# Fitting a minibinder to dTTP/UTP pyrophosphatase

A lysine stands out on the target, a bacterial dTTP/UTP pyrophosphatase: it hydrogen-bonds to the backbone of a 64-residue minibinder where the binder's second helix turns into a loop. Beside it lie an aromatic patch and, farther along, an acidic edge. All structures and outcomes here are computed, not measured, with binding judged by scoring the interfaces of predicted complexes.

Target sequence: MKIILASESKRRKDLLEKINLKFDVVNSLFDENSININHKNPEKYCSYLAFKKAEKISEKYQGCLVIGSDTIVYHKNKIIGKPKNKEDAIKQLTILSNSQHIVYTAVHIINKNLKINECFIDSTYVTFNKLNNKDIEYYIDNYQPYDKAGSYGIQDWSSVFVKKIDGCFYNVVGFPLPKFYKLLHKILLKNN

Starting binder: MEQEISERLYELLEEVAEEDPDASEFYIRVTAKELLLFHWDEDLDEELVDALLKPVAAQFFAER

Each design makes swaps in the current lead, the best binder so far. Residues belong to the binder unless marked as the target's.

## The face of helix 2

What do S24Y, Y27K and F38K do together? Ser24 hydrogen-bonds to target Glu59, Tyr27 to target Glu55, and Phe38 nestles among target Ile35, His39, Tyr48 and that lysine, Lys44. Predicted affinity falls sharply. No reliable pose emerges, though lost aromatic packing is a plausible cause.

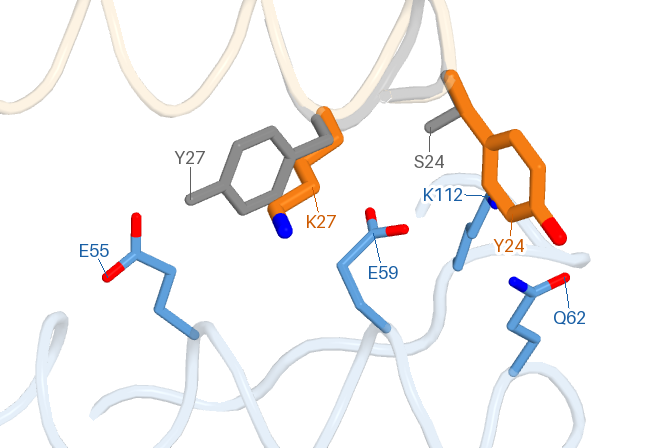
S24Y and Y27K are overlaid on the earlier pose near target Glu55, Glu59 and Lys112, with old side chains gray, new ones orange and target residues blue. Dashes in these pictures mark polar contacts in a single prediction; the description keeps to bonds found in a majority of the models.

How do Y27K, V30S and E34M fare? Tyr27 lies along the acidic edge, Val30 meets target Phe51 and Asn117, and Glu34 rests against target Tyr48, Phe51 and His108. The design is far inferior by the score. Its placement is uncertain, but serine may cover the aromatic patch poorly.

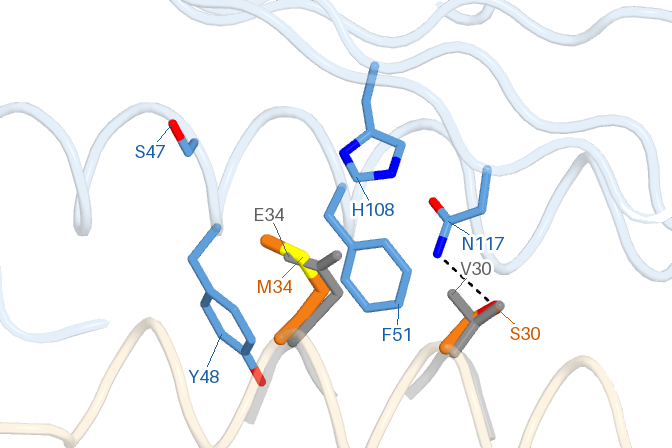
E34M and V30S appear with target Tyr48, Phe51, His108 and Asn117.

What about T31I with E34R? Thr31 grazes target Phe51 and Glu55, while Glu34 sits on the aromatic patch. Predicted affinity falls. With no dependable pose, crowding by the larger side chains is only a guess.

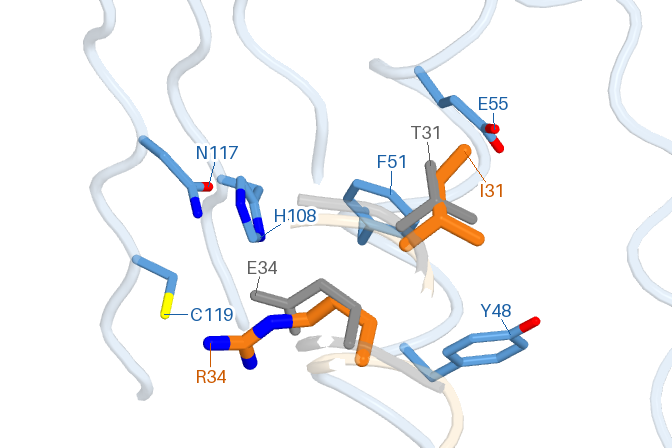
E34R and T31I are shown beside target Tyr48, Phe51, Glu55 and His108.

What follows from Y27E, E34N and F38H? The original residues span the site, from target Glu59 across Phe51 to Lys44. By the score, this design is much inferior. It cannot be placed reliably, perhaps because the smaller side chains offer less packing surface.

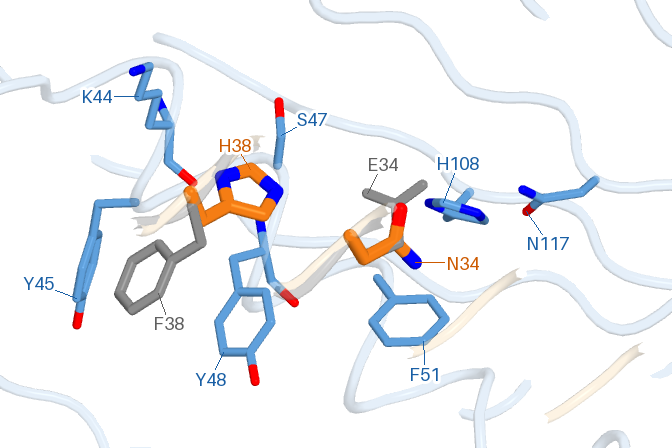
F38H and E34N are laid onto the earlier pose by target Lys44, Tyr48 and Phe51.

How does V30Y pair with D41I? Val30 touches target Phe51, and Asp41, in the loop, forms a salt bridge with target Lys40. Predicted affinity drops steeply, and the pose is unresolved. Tyrosine may be too bulky here, and isoleucine cannot pair with a charge.

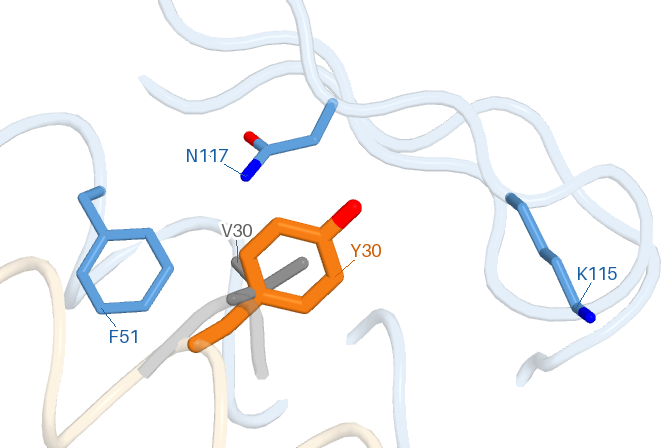
V30Y is drawn with target Phe51, Lys115 and Asn117.

What happens with F26G and E46F? Phe26 lies against target Ile110, Lys112 and Lys115, while Glu46, in helix 3, skims target Cys119. The result is far inferior by the score, with no trustworthy pose. Glycine removes the ring and may also loosen the helix.

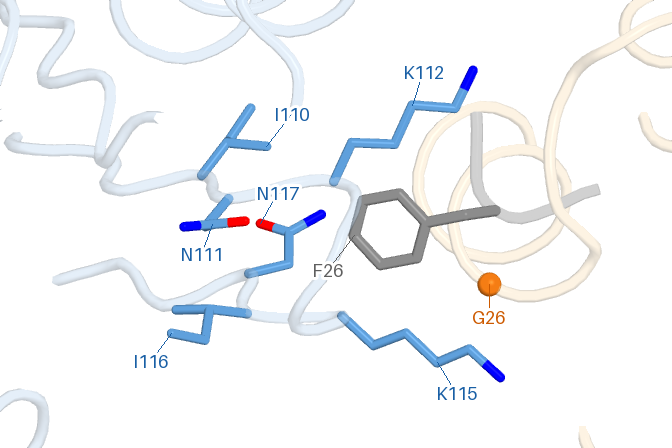
F26G appears opposite target Ile110, Lys112 and Lys115.

## The helix flanks and adjoining loops

Where do R29A, T31S and K54E take the design? Thr31 brushes target Phe51 and Glu55; Arg29 and Lys54 have no lasting target contact. Predicted affinity rises, and this becomes the current lead. Ser31 hydrogen-bonds to target Glu55, and Glu34 gains a hydrogen bond to target Asn117. These bonds may explain the gain, although no swap is tested alone.

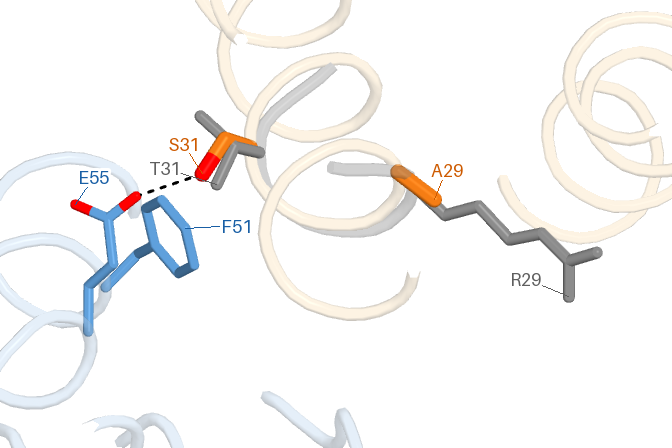
T31S and R29A are shown with target Phe51 and Glu55.

What comes of L35A and D43W? Leu35 leans on target Tyr48, while Asp43 hydrogen-bonds to target Asn41 and pairs with target Lys44. The design is far superior by the score, and both swaps carry forward. Ala35 only grazes target Tyr48, Trp43 covers target Asn41, Glu43 and Lys44, and Tyr27 loses its hydrogen bond. Alanine might let the helix settle better, or tryptophan might add useful surface.

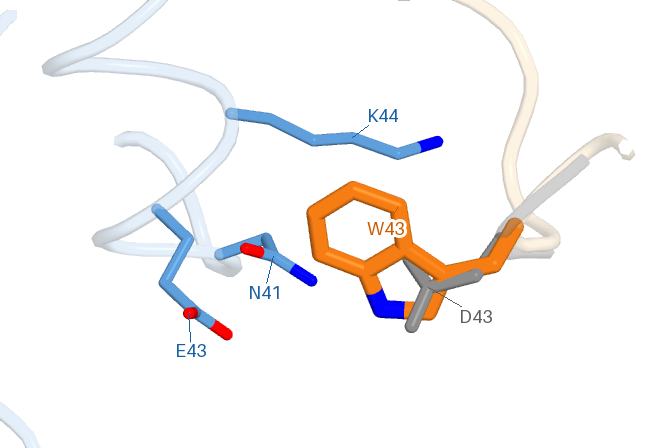
D43W is drawn beside target Asn41, Glu43 and Lys44.

Do A23K, L37E and F38Y shift the balance? Ala23 skims target Glu59, Leu37 makes a backbone hydrogen bond to target Lys44, and Phe38 fills the neighbouring niche. Predicted affinity is about unchanged, so the current lead stays. Lys23 forms salt bridges with target Glu55 and Glu59, and Glu37 keeps the backbone bond. However, Tyr38 loses target Ile35 and His39, Ser24 loses its contacts, and Asp20 nears the like-charged target Glu59. Gains and losses seem to cancel.

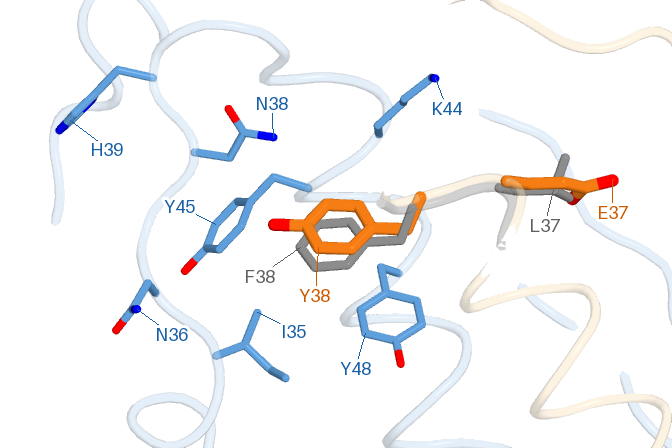
F38Y and L37E appear among target Ile35, His39, Lys44 and Tyr48.

How do Y27V, S31M and A35L compare? Tyr27 lies across target Glu55, Lys56 and Glu59, Ser31 bonds to target Glu55, and Ala35 brushes target Tyr48. Predicted affinity falls a long way. The pose is uncertain, but valine's short reach and the loss of serine's hydroxyl may both matter.

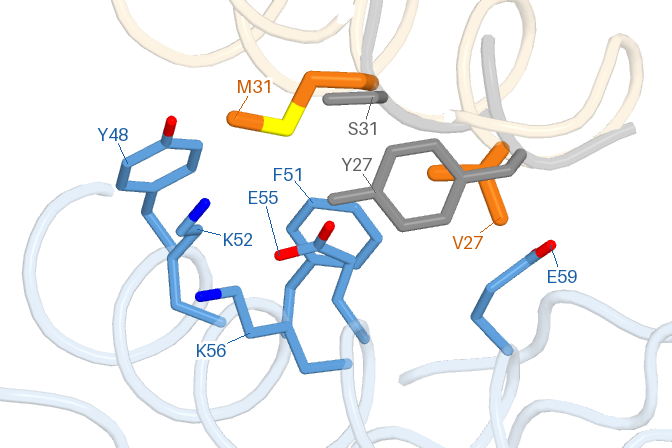
Y27V and S31M are shown near target Phe51, Glu55, Lys56 and Glu59.

What is the effect of A35I with D41R? Ala35 and Asp41 make only glancing contact, with target Tyr48 and Lys44 respectively. This design scores as greatly inferior and has no reliable pose. Isoleucine may crowd the tyrosine, and nearby target lysines may repel arginine.

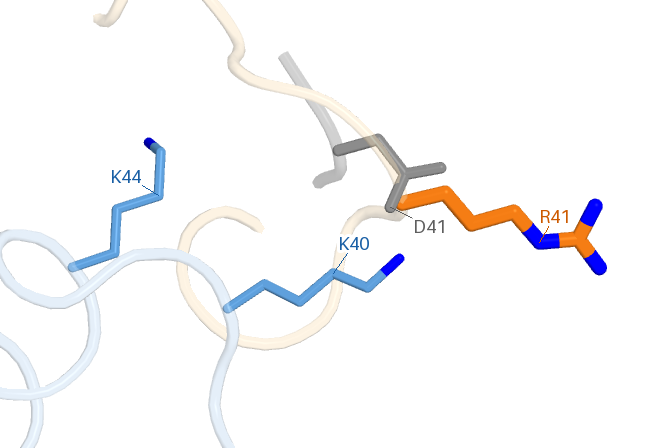
D41R is drawn with target Lys40 and Lys44.

And V30W, F38D and D41W? Val30 meets target Phe51, Phe38 occupies its niche by target Tyr48, and Asp41 grazes target Lys44. A large fall in predicted affinity follows. No clear pose emerges; excess bulk at position 30 and a charge replacing the ring at 38 are reasonable suspects.

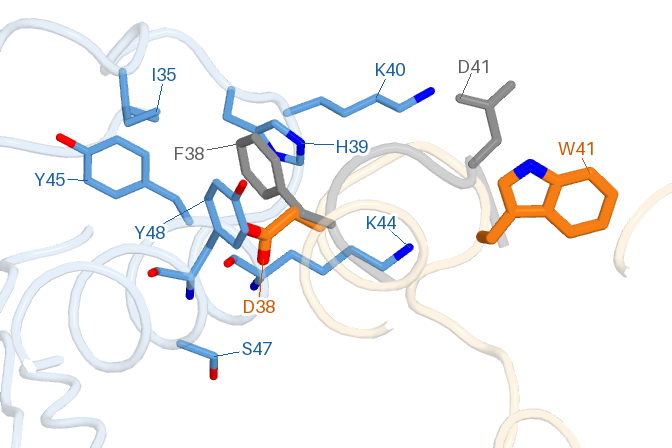
F38D and D41W are overlaid on the earlier pose near target His39, Lys40, Lys44 and Tyr48.

## The charged ends and aromatic middle

What do E15Q, D20E and W43D bring? Glu15 and Asp20 lack steady target partners, while Trp43 rests on target Asn41, Glu43 and Lys44. The design is superior by the score and becomes the current lead. Glu20 forms a salt bridge with target Lys56, probably thanks to its longer reach, and Asp43 regains its bridge to target Lys44. Tryptophan thus looks dispensable, hinting that Ala35 mattered in the earlier gain.

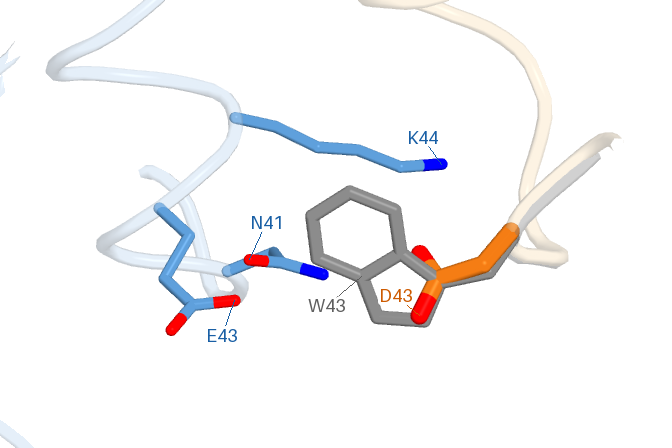
W43D appears beside target Asn41, Glu43 and Lys44.

How do E20Q, V30M and E46Y play out? Glu20 pairs with target Lys56, Val30 touches target Phe51 and Asn117, and Glu46 skims target Cys119. Predicted affinity falls heavily. Met30 additionally reaches target Ile110 and Tyr46 settles on target Cys119, but the salt bridge disappears, Phe26 loses target Ile110, and Leu37 loses its backbone bond. Methionine may be displacing its neighbours.

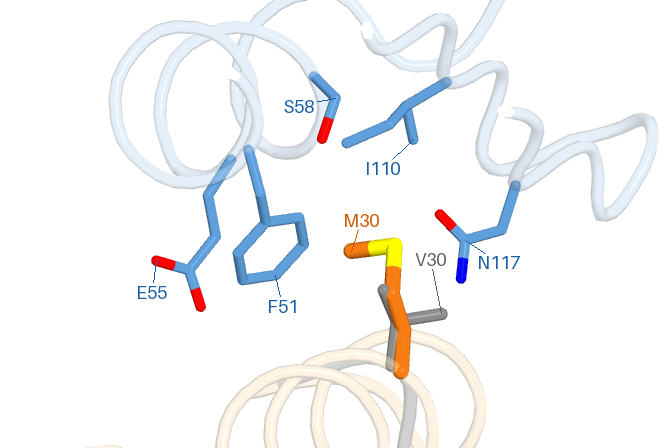
V30M is shown with target Phe51, Ile110 and Asn117.

What results from Y27R, F38W and E42W? Tyr27 lines the acidic edge, Phe38 sits by target Tyr45 and Tyr48, and Glu42 makes a backbone hydrogen bond to target Lys44. The score marks this design as far inferior. Its pose is unresolved, though tryptophan may be too large for the niche.

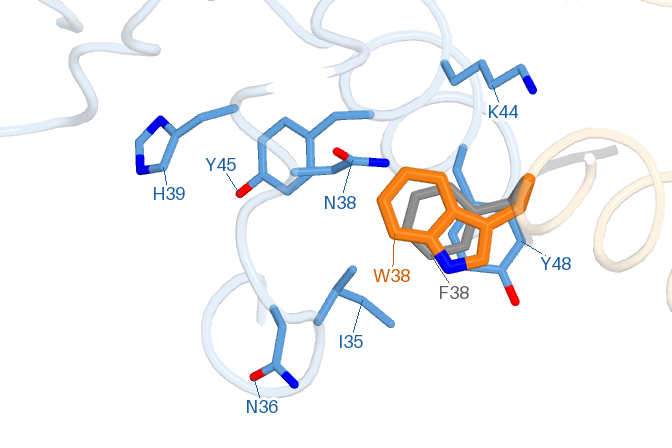
F38W is drawn among target Ile35, His39, Tyr45 and Tyr48.

Where do Y27R, A35D and Q59K lead? Tyr27 contacts target Glu55, Lys56 and Glu59, Ala35 grazes target Tyr48, and Gln59 has no steady target partner. Predicted affinity falls. Arg27 forms a salt bridge with target Glu55 and Asp35 hydrogen-bonds to target Tyr48, but Glu34 no longer rests on that tyrosine. The new polar contacts apparently do not repay the lost packing.

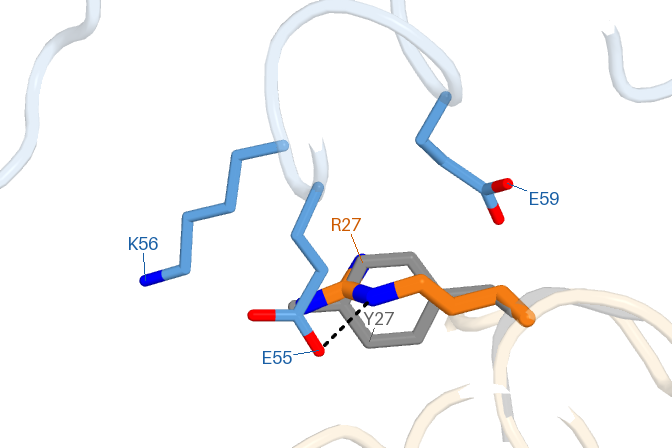
Y27R appears with target Glu55, Lys56 and Glu59.

What do E20R, V30I and A35G change? Glu20 bridges to target Lys56, Val30 lies on target Phe51, and Ala35 brushes target Tyr48. The design is much inferior by the score and cannot be placed with confidence. Charge repulsion, crowding and a more flexible helix could each contribute.

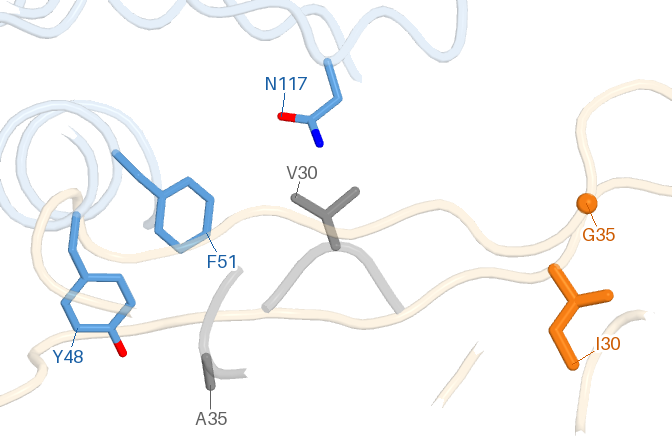
V30I and A35G are laid onto the earlier pose beside target Tyr48, Phe51 and Asn117.

## The whole interface

The best design carries E15Q, D20E, R29A, T31S, L35A and K54E. It is far superior to the start by the score, and its interface is predicted with confidence.

Final binder: MEQEISERLYELLEQVAEEEPDASEFYIAVSAKEALLFHWDEDLDEELVDALLEPVAAQFFAER

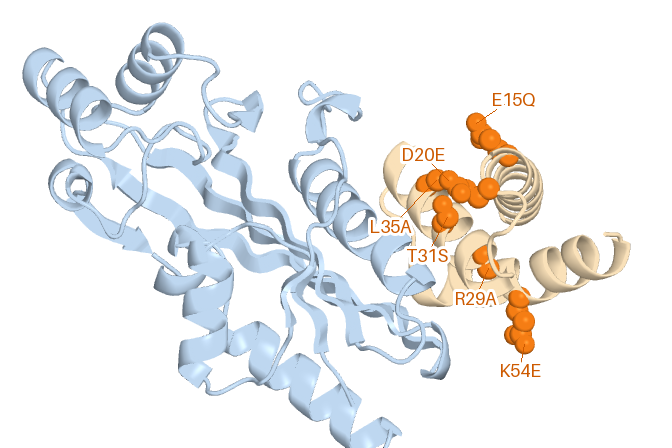
The final complex shows the target in pale blue and the binder in pale orange, with side chains that differ from the start as orange spheres.

The predictions favor a helix with aromatic side chains at 26, 27 and 38, a compact Val30 against target Phe51, and Glu34 lying across the aromatic patch while bonding to target Asn117. Alongside these, they favor small residues: Ser31 bonding to target Glu55, and Ala35 beside target Tyr48. At one end, Glu20 pairs with target Lys56 and Ser24 bonds to target Glu59. At the other, Asp43 and the backbone at 37, 40 and 42 hold target Lys44.

The predictions disfavor designs that enlarge position 30, remove the rings at 26, 27 or 38, or put positive charge near the target's lysines. Because the swaps always come in groups, each of these preferences remains an inference.